# Editing a minibinder against an XRE family transcriptional regulator

The target is an XRE family transcriptional regulator from Burkholderiaceae, possibly just one domain of it.

Target sequence: MDVFGERLKSERSRLGLNQAEFAALGGVKQHAQFQYEKGMRRPNSDYLSAITAAGVDAYYLLTGEKASRLENEDEQRVVAGLRELDAGKRAALLTLIEAFTDLPQQ

Starting binder: DEEEEEEELTEEERRREAAMRRALRRLWRAARRSAERLNFSPKELELLRLVFNLLVAEYQRSGASHEEYVARIIRAALQ

All structures and binding effects here are computed predictions, not laboratory measurements.

## 1. Binder positions 44 and 77

The variant combining glutamate 44 to glutamine with alanine 77 to glutamate is predicted to bind far worse than the starting design. Originally, Glu44 in the binder's second helix lies against target Leu85 and forms a salt bridge with target Lys89, while Ala77 in the third helix touches target Leu82. The variant has no reliable docking arrangement. Losing the charge pair or putting an acid beside a leucine could each be responsible.

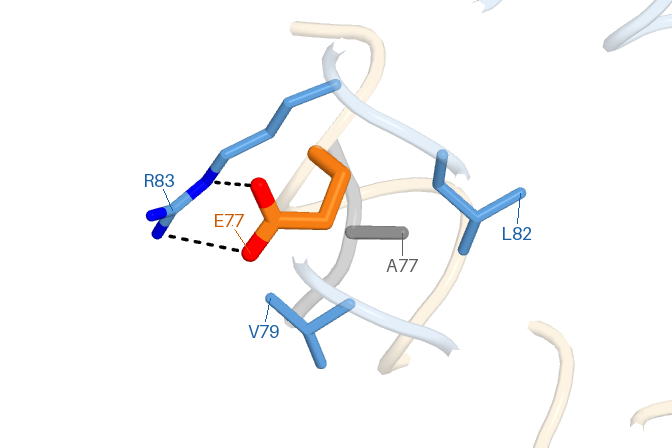
Alanine 77 to glutamate near target Val79, Leu82 and Arg83, with the old side chain gray, the new one orange and target residues blue. Here and below, any dashes link polar atoms that lie close in one sampled model; the description keeps to bonds found in a majority of the models.

## 2. Binder position 44

Glutamate 44 to arginine sends predicted binding sharply downward. Again the model cannot place the binder with confidence. A positive side chain replaces the partner of target Lys89, plausibly turning attraction into repulsion.

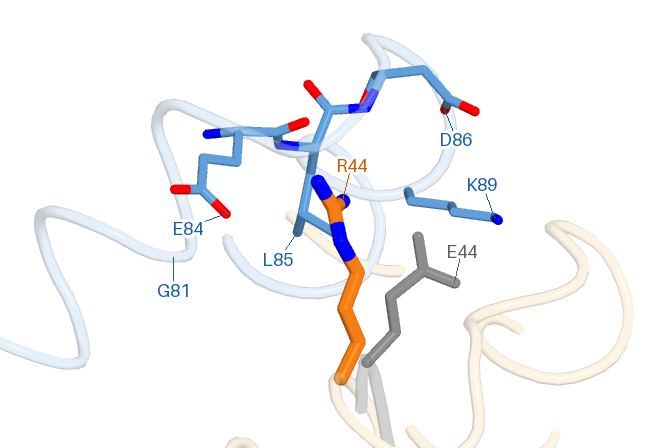
Glutamate 44 to arginine, overlaid on the earlier pose, near target Glu84, Leu85, Asp86 and Lys89.

## 3. Binder positions 43 and 61

Lysine 43 to glutamate with arginine 61 to histidine presumably makes the binder inferior to the current lead, still the starting design. Both sit in the second helix, where Lys43 has no steady target contact and Arg61 rests against target Arg14. The variant's placement is uncertain, so the cause stays open.

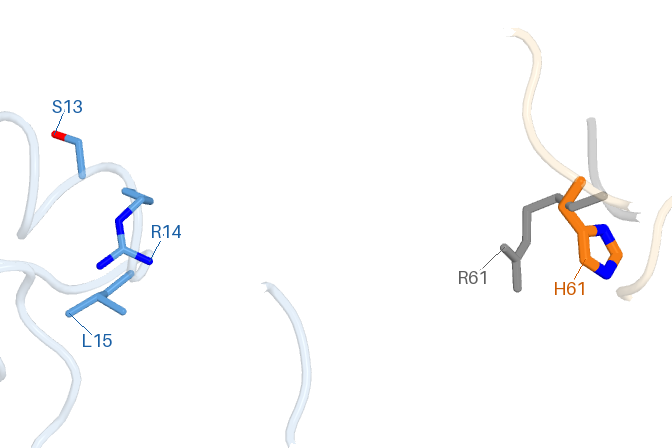
Arginine 61 to histidine near target Ser13, Arg14 and Leu15.

## 4. Binder position 71

With alanine 71 to glutamine, modelled binding gets better. Neither side chain at this third-helix position touches the target consistently. The binder shifts, however, and its Arg49 meets target Tyr59 and Ala67, so the benefit may be indirect. This variant becomes the current lead.

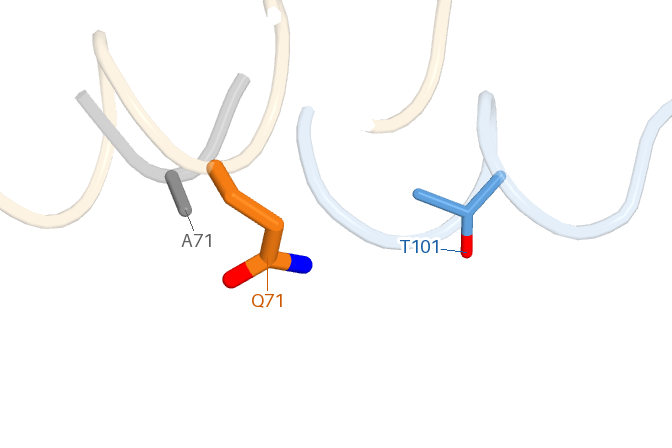
Alanine 71 to glutamine near target Thr101, with the old binder overlaid on the new pose.

## 5. Binder positions 27 and 50

Leucine 27 to isoleucine with leucine 50 to glutamine likely means better binding. In the first helix, Ile27 keeps the leucine's contacts with target Ala99, Phe100 and Leu103 and adds Leu96. In the second, Leu50 lay against target Asp74, Arg77 and Val78, whereas Gln50 only grazes the last two.

As the pose shifts, binder Leu78 reaches target Leu94, while binder Arg16 and Arg49 lose their contacts. Better hydrophobic packing may outweigh those losses, though neither edit can claim the credit alone. Both are carried forward.

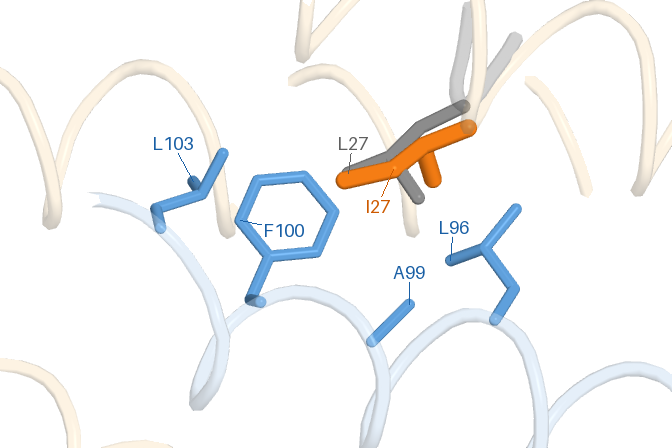
Leucine 27 to isoleucine among target Leu96, Ala99, Phe100 and Leu103, with the old binder overlaid on the new pose.

## 6. Binder positions 24 and 74

With valine replacing leucine 24, together with isoleucine 74 to leucine, predicted binding goes down steeply. Leu24 in the first helix covers target Phe100 and Leu103, but the shorter valine only brushes Leu103. Ile74 in the third helix touches target Leu94, Ile97 and Glu98, while leucine keeps only Leu94.

The binder shifts, and a new contact between its Leu54 and target Leu70 apparently cannot compensate. Hydrophobic character alone seems insufficient without the reach and shape to fit. The current lead stands.

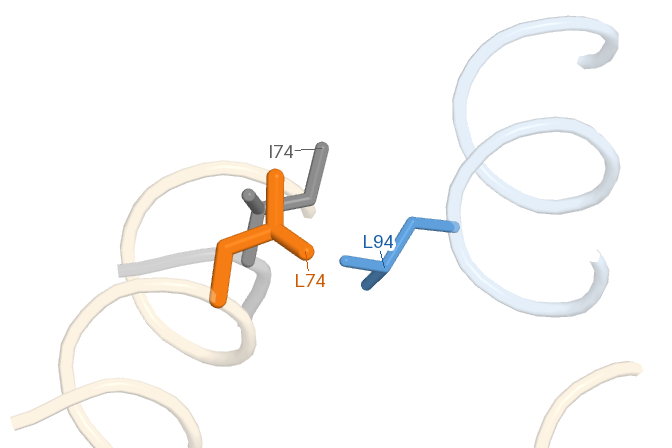
Isoleucine 74 to leucine beside target Leu94, with the old binder overlaid on the new pose.

## 7. Binder positions 20 and 48

The variant with methionine 20 to lysine and leucine 48 to methionine is predicted to bind better. Lys20 in the first helix reaches target Gln106, where methionine had no lasting contact. Met48 in the second helix rests on target Leu93, as leucine did. The added contact or methionine's flexible fit could explain the gain, and both edits join the current lead.

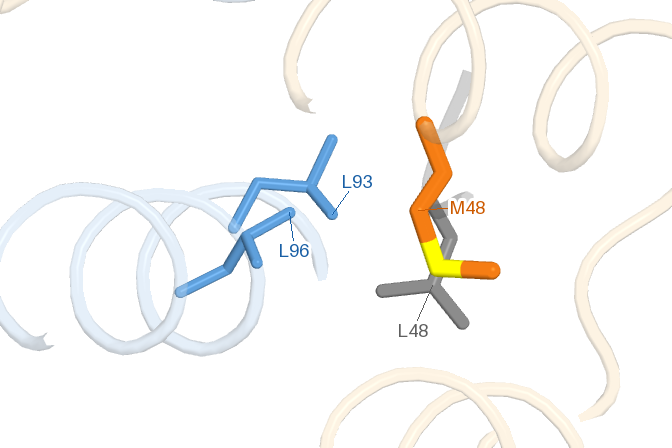
Leucine 48 to methionine near target Leu93 and Leu96.

## 8. Binder positions 64 and 69

For alanine 64 to proline with tyrosine 69 to arginine, the computed direction is strongly downward. Proline gives up a faint loop contact with target Gln105. In the third helix, Tyr69 both packs against and hydrogen-bonds to target Glu75; arginine instead forms salt bridges with target Glu71 and Glu75.

That looks attractive, but the binder moves. Despite new contacts from its Phe52 and Leu78, its Lys20, Leu24 and Val70 lose hold of target Gln106, Leu103 and Thr101, respectively. Neither edit is kept.

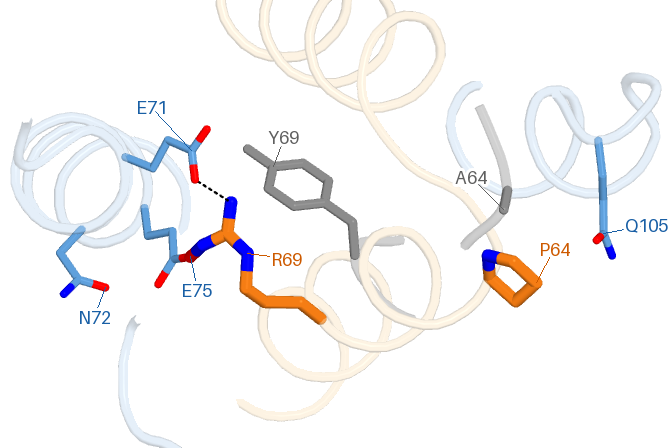
Tyrosine 69 to arginine and alanine 64 to proline, with target Glu71, Asn72, Glu75 and Gln105.

## 9. Binder positions 24 and 38

Leucine 24 to isoleucine with leucine 38 to alanine presumably leaves the binder weaker than the current lead. Ile24 retains target Leu103 but loses Phe100, and Ala38 hardly reaches target Lys89, which the leucine lay against. Binder Ile74 gains contact with target Leu94, but the thinner first-helix packing probably matters more. Both replacements tried at position 24 branch close to the backbone, and both miss target Phe100.

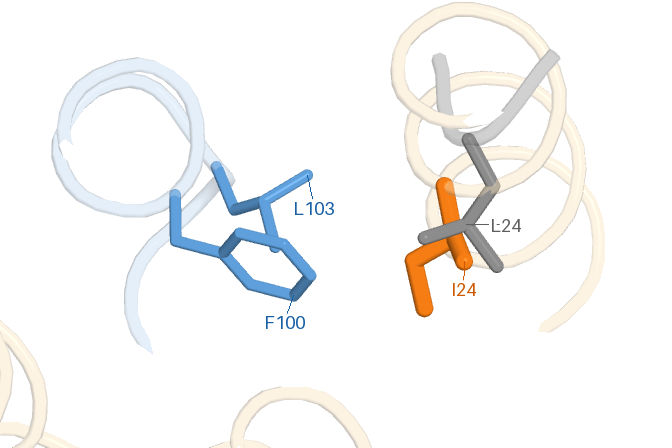
Leucine 24 to isoleucine near target Phe100 and Leu103.

## 10. Binder position 69

When it comes to tyrosine 69 to arginine alone, predicted binding gets much worse. Arginine pairs with target Glu75 but lacks the tyrosine's packing there. Binder Leu47 and Val51 also exchange hydrophobic partners, with Val51 leaving target Val78 and Ile97 for Leu93. This edit suffices for a large loss, suggesting that the ring provides support a charge pair cannot replace.

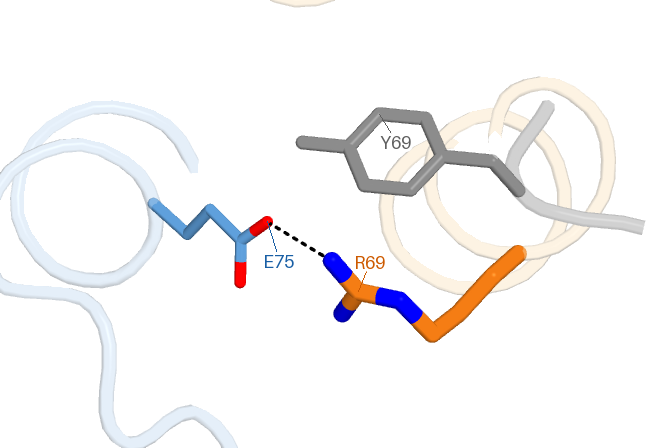
Tyrosine 69 to arginine beside target Glu75.

## 11. Binder position 48

The short version for methionine 48 to valine is likely worse binding. Both residues touch target Leu93, so the contacts alone do not explain the drop. Valine is shorter and less favorable in a helix, and either property might contribute. Met48 stays.

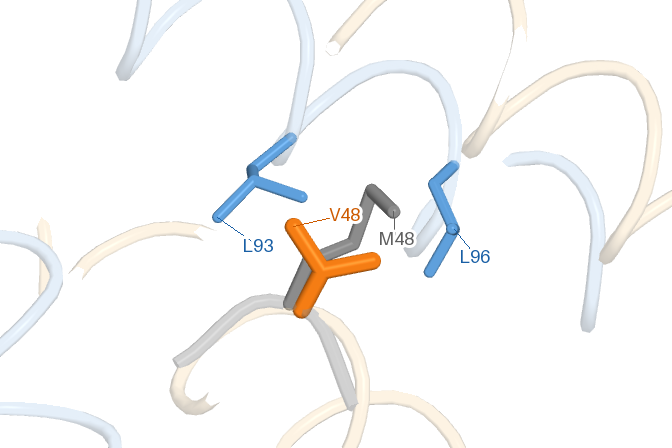
Methionine 48 to valine near target Leu93 and Leu96.

## 12. Binder positions 40 and 69

With phenylalanine 40 to tryptophan and tyrosine 69 to lysine, expected binding falls a long way. In the loop after the first helix, Trp40 retains contacts with target Lys89 and Leu93 and adds Leu85. Lys69 lies against target Glu75, replacing the hydrogen bond with a salt bridge, while binder Leu54 leaves target Glu75 and Val78 for Asp74.

Given the arginine result, losing the tyrosine is the likelier cause, although tryptophan is not tested separately. The current lead is unchanged.

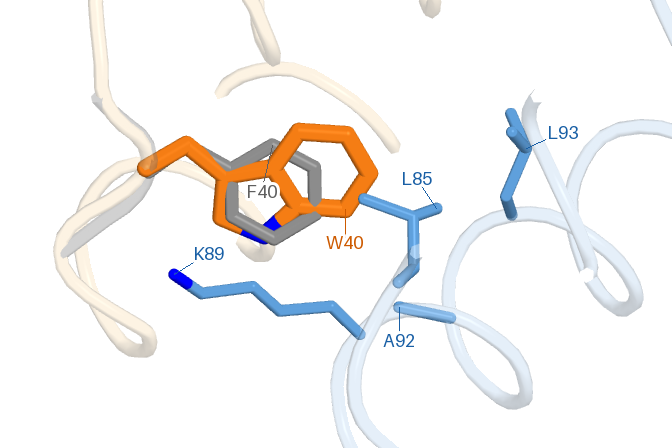
Phenylalanine 40 to tryptophan among target Leu85, Lys89, Ala92 and Leu93, with the old binder overlaid on the new pose.

## 13. Binder positions 64 and 68

The variant with alanine 64 to proline and glutamate 68 to glutamine is predicted to bind about as well as the current lead. Position 64 skims target Gln105 before and after, and position 68 in the third helix has no steady partner. Proline thus seems tolerable, pointing again to position 69 for the loss in variant 8. Neither edit is adopted.

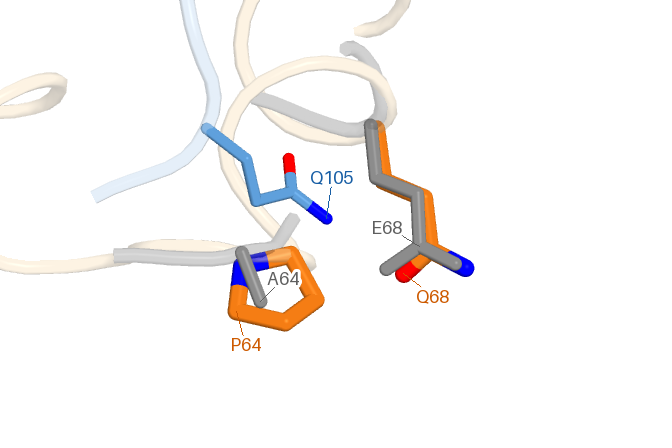
Alanine 64 to proline and glutamate 68 to glutamine, with target Gln105 and the old binder overlaid on the new pose.

## 14. Binder positions 60 and 72

Glutamine 60 to tyrosine with arginine 72 to histidine leaves computed binding essentially level. Either residue at position 60 only grazes target Gln106. In the third helix, Arg72's salt bridges to target Glu71 and Glu75 give way to a histidine hydrogen bond with Glu75, and the pose shifts. Those bridges appear replaceable in this setting, but the current lead stays.

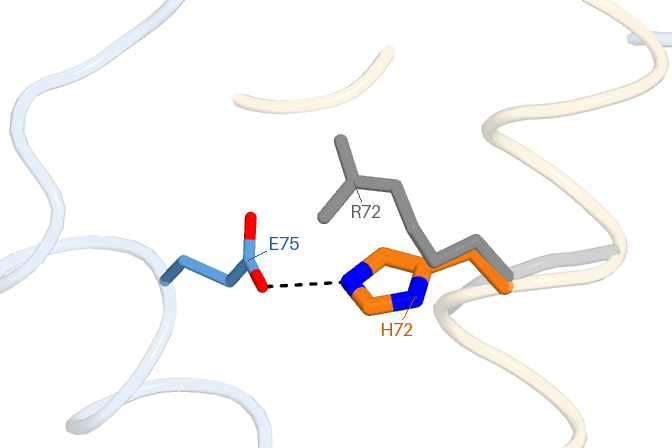
Arginine 72 to histidine beside target Glu75, with the old binder overlaid on the new pose.

## 15. Binder positions 44 and 54

Glutamate 44 to arginine with leucine 54 to threonine presumably makes the binder far inferior to the current lead. The edits remove the acid paired with target Lys89 and shrink a second-helix residue lying against target Glu75 and Val78. No dependable pose emerges. Arg44 alone was already very damaging in variant 2, so this says little about threonine.

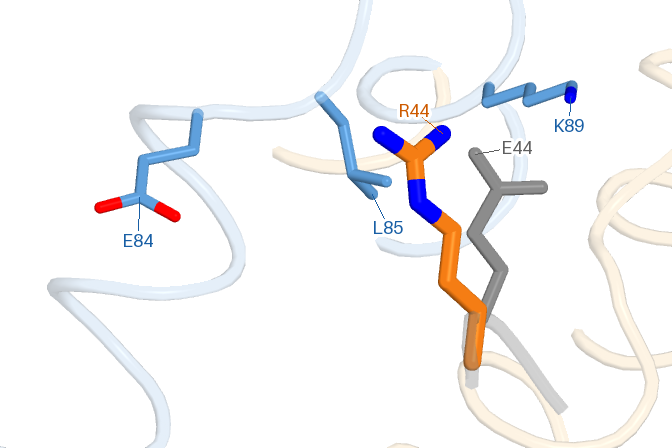
Glutamate 44 to arginine, overlaid on the earlier pose, near target Glu84, Leu85 and Lys89.

## 16. Binder positions 1 and 57

With aspartate 1 to serine and alanine 57 to arginine, predicted binding improves. Position 1 has no steady target contact either way. Ala57 in the second helix had none either, but arginine reaches target Asp74 to form a salt bridge, and binder Arg61 gains another with target Glu71. These pairs plausibly explain the gain, though the edits are not separated. Both are kept.

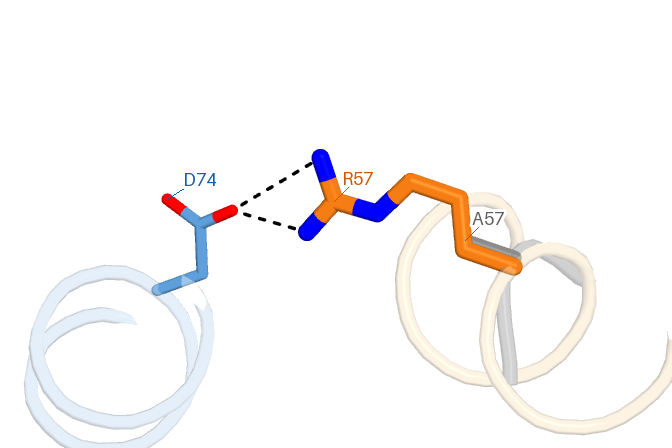
Alanine 57 to arginine beside target Asp74, with the old binder overlaid on the new pose.

## What the predictions favor

Variant 16 is the best design overall, with a confidently modelled interface and far better predicted binding than the start. It carries Ser1, Lys20, Ile27, Met48, Gln50, Arg57 and Gln71.

Final binder: SEEEEEEELTEEERRREAAKRRALRRIWRAARRSAERLNFSPKELELMRQVFNLLVREYQRSGASHEEYVQRIIRAALQ

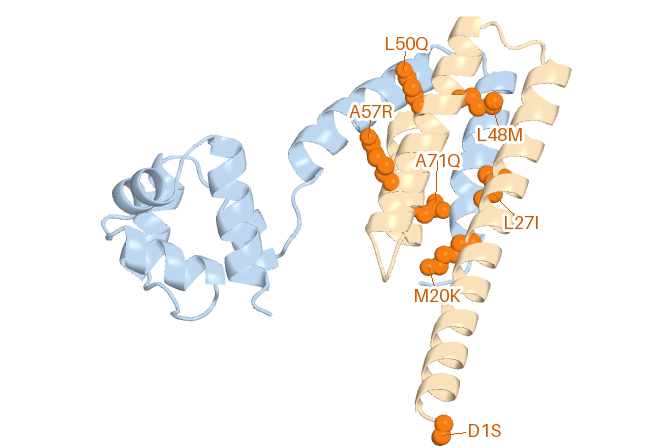
The final complex, with the target pale blue, the binder pale orange and side chains that differ from the start as orange spheres.

The predictions favor close hydrophobic packing along the target's C-terminal helices. Binder Leu24 and Ile27 cover target Phe100 and Leu103, binder Met48 meets target Leu93, and binder Ile74 fits against target Leu94, Ile97 and Glu98. Binder Phe40, Leu47, Val51, Phe52 and Leu55 extend this surface, although their individual contributions are untested.

Around that core, the favored binder has an acid at 44 for target Lys89, arginines at 57 and 61 for target Asp74 and Glu71, and tyrosine at 69 to pack against and hydrogen-bond to target Glu75. Binder positions 60, 64, 68 and 72 appear more forgiving.

The predictions argue most clearly against arginine at binder position 44, a positive side chain in place of Tyr69, and valine at 48. Paired edits also suggest avoiding valine or isoleucine at 24, alanine at 38 and leucine at 74. On this target, a new salt bridge looks most useful when the existing packing survives alongside it.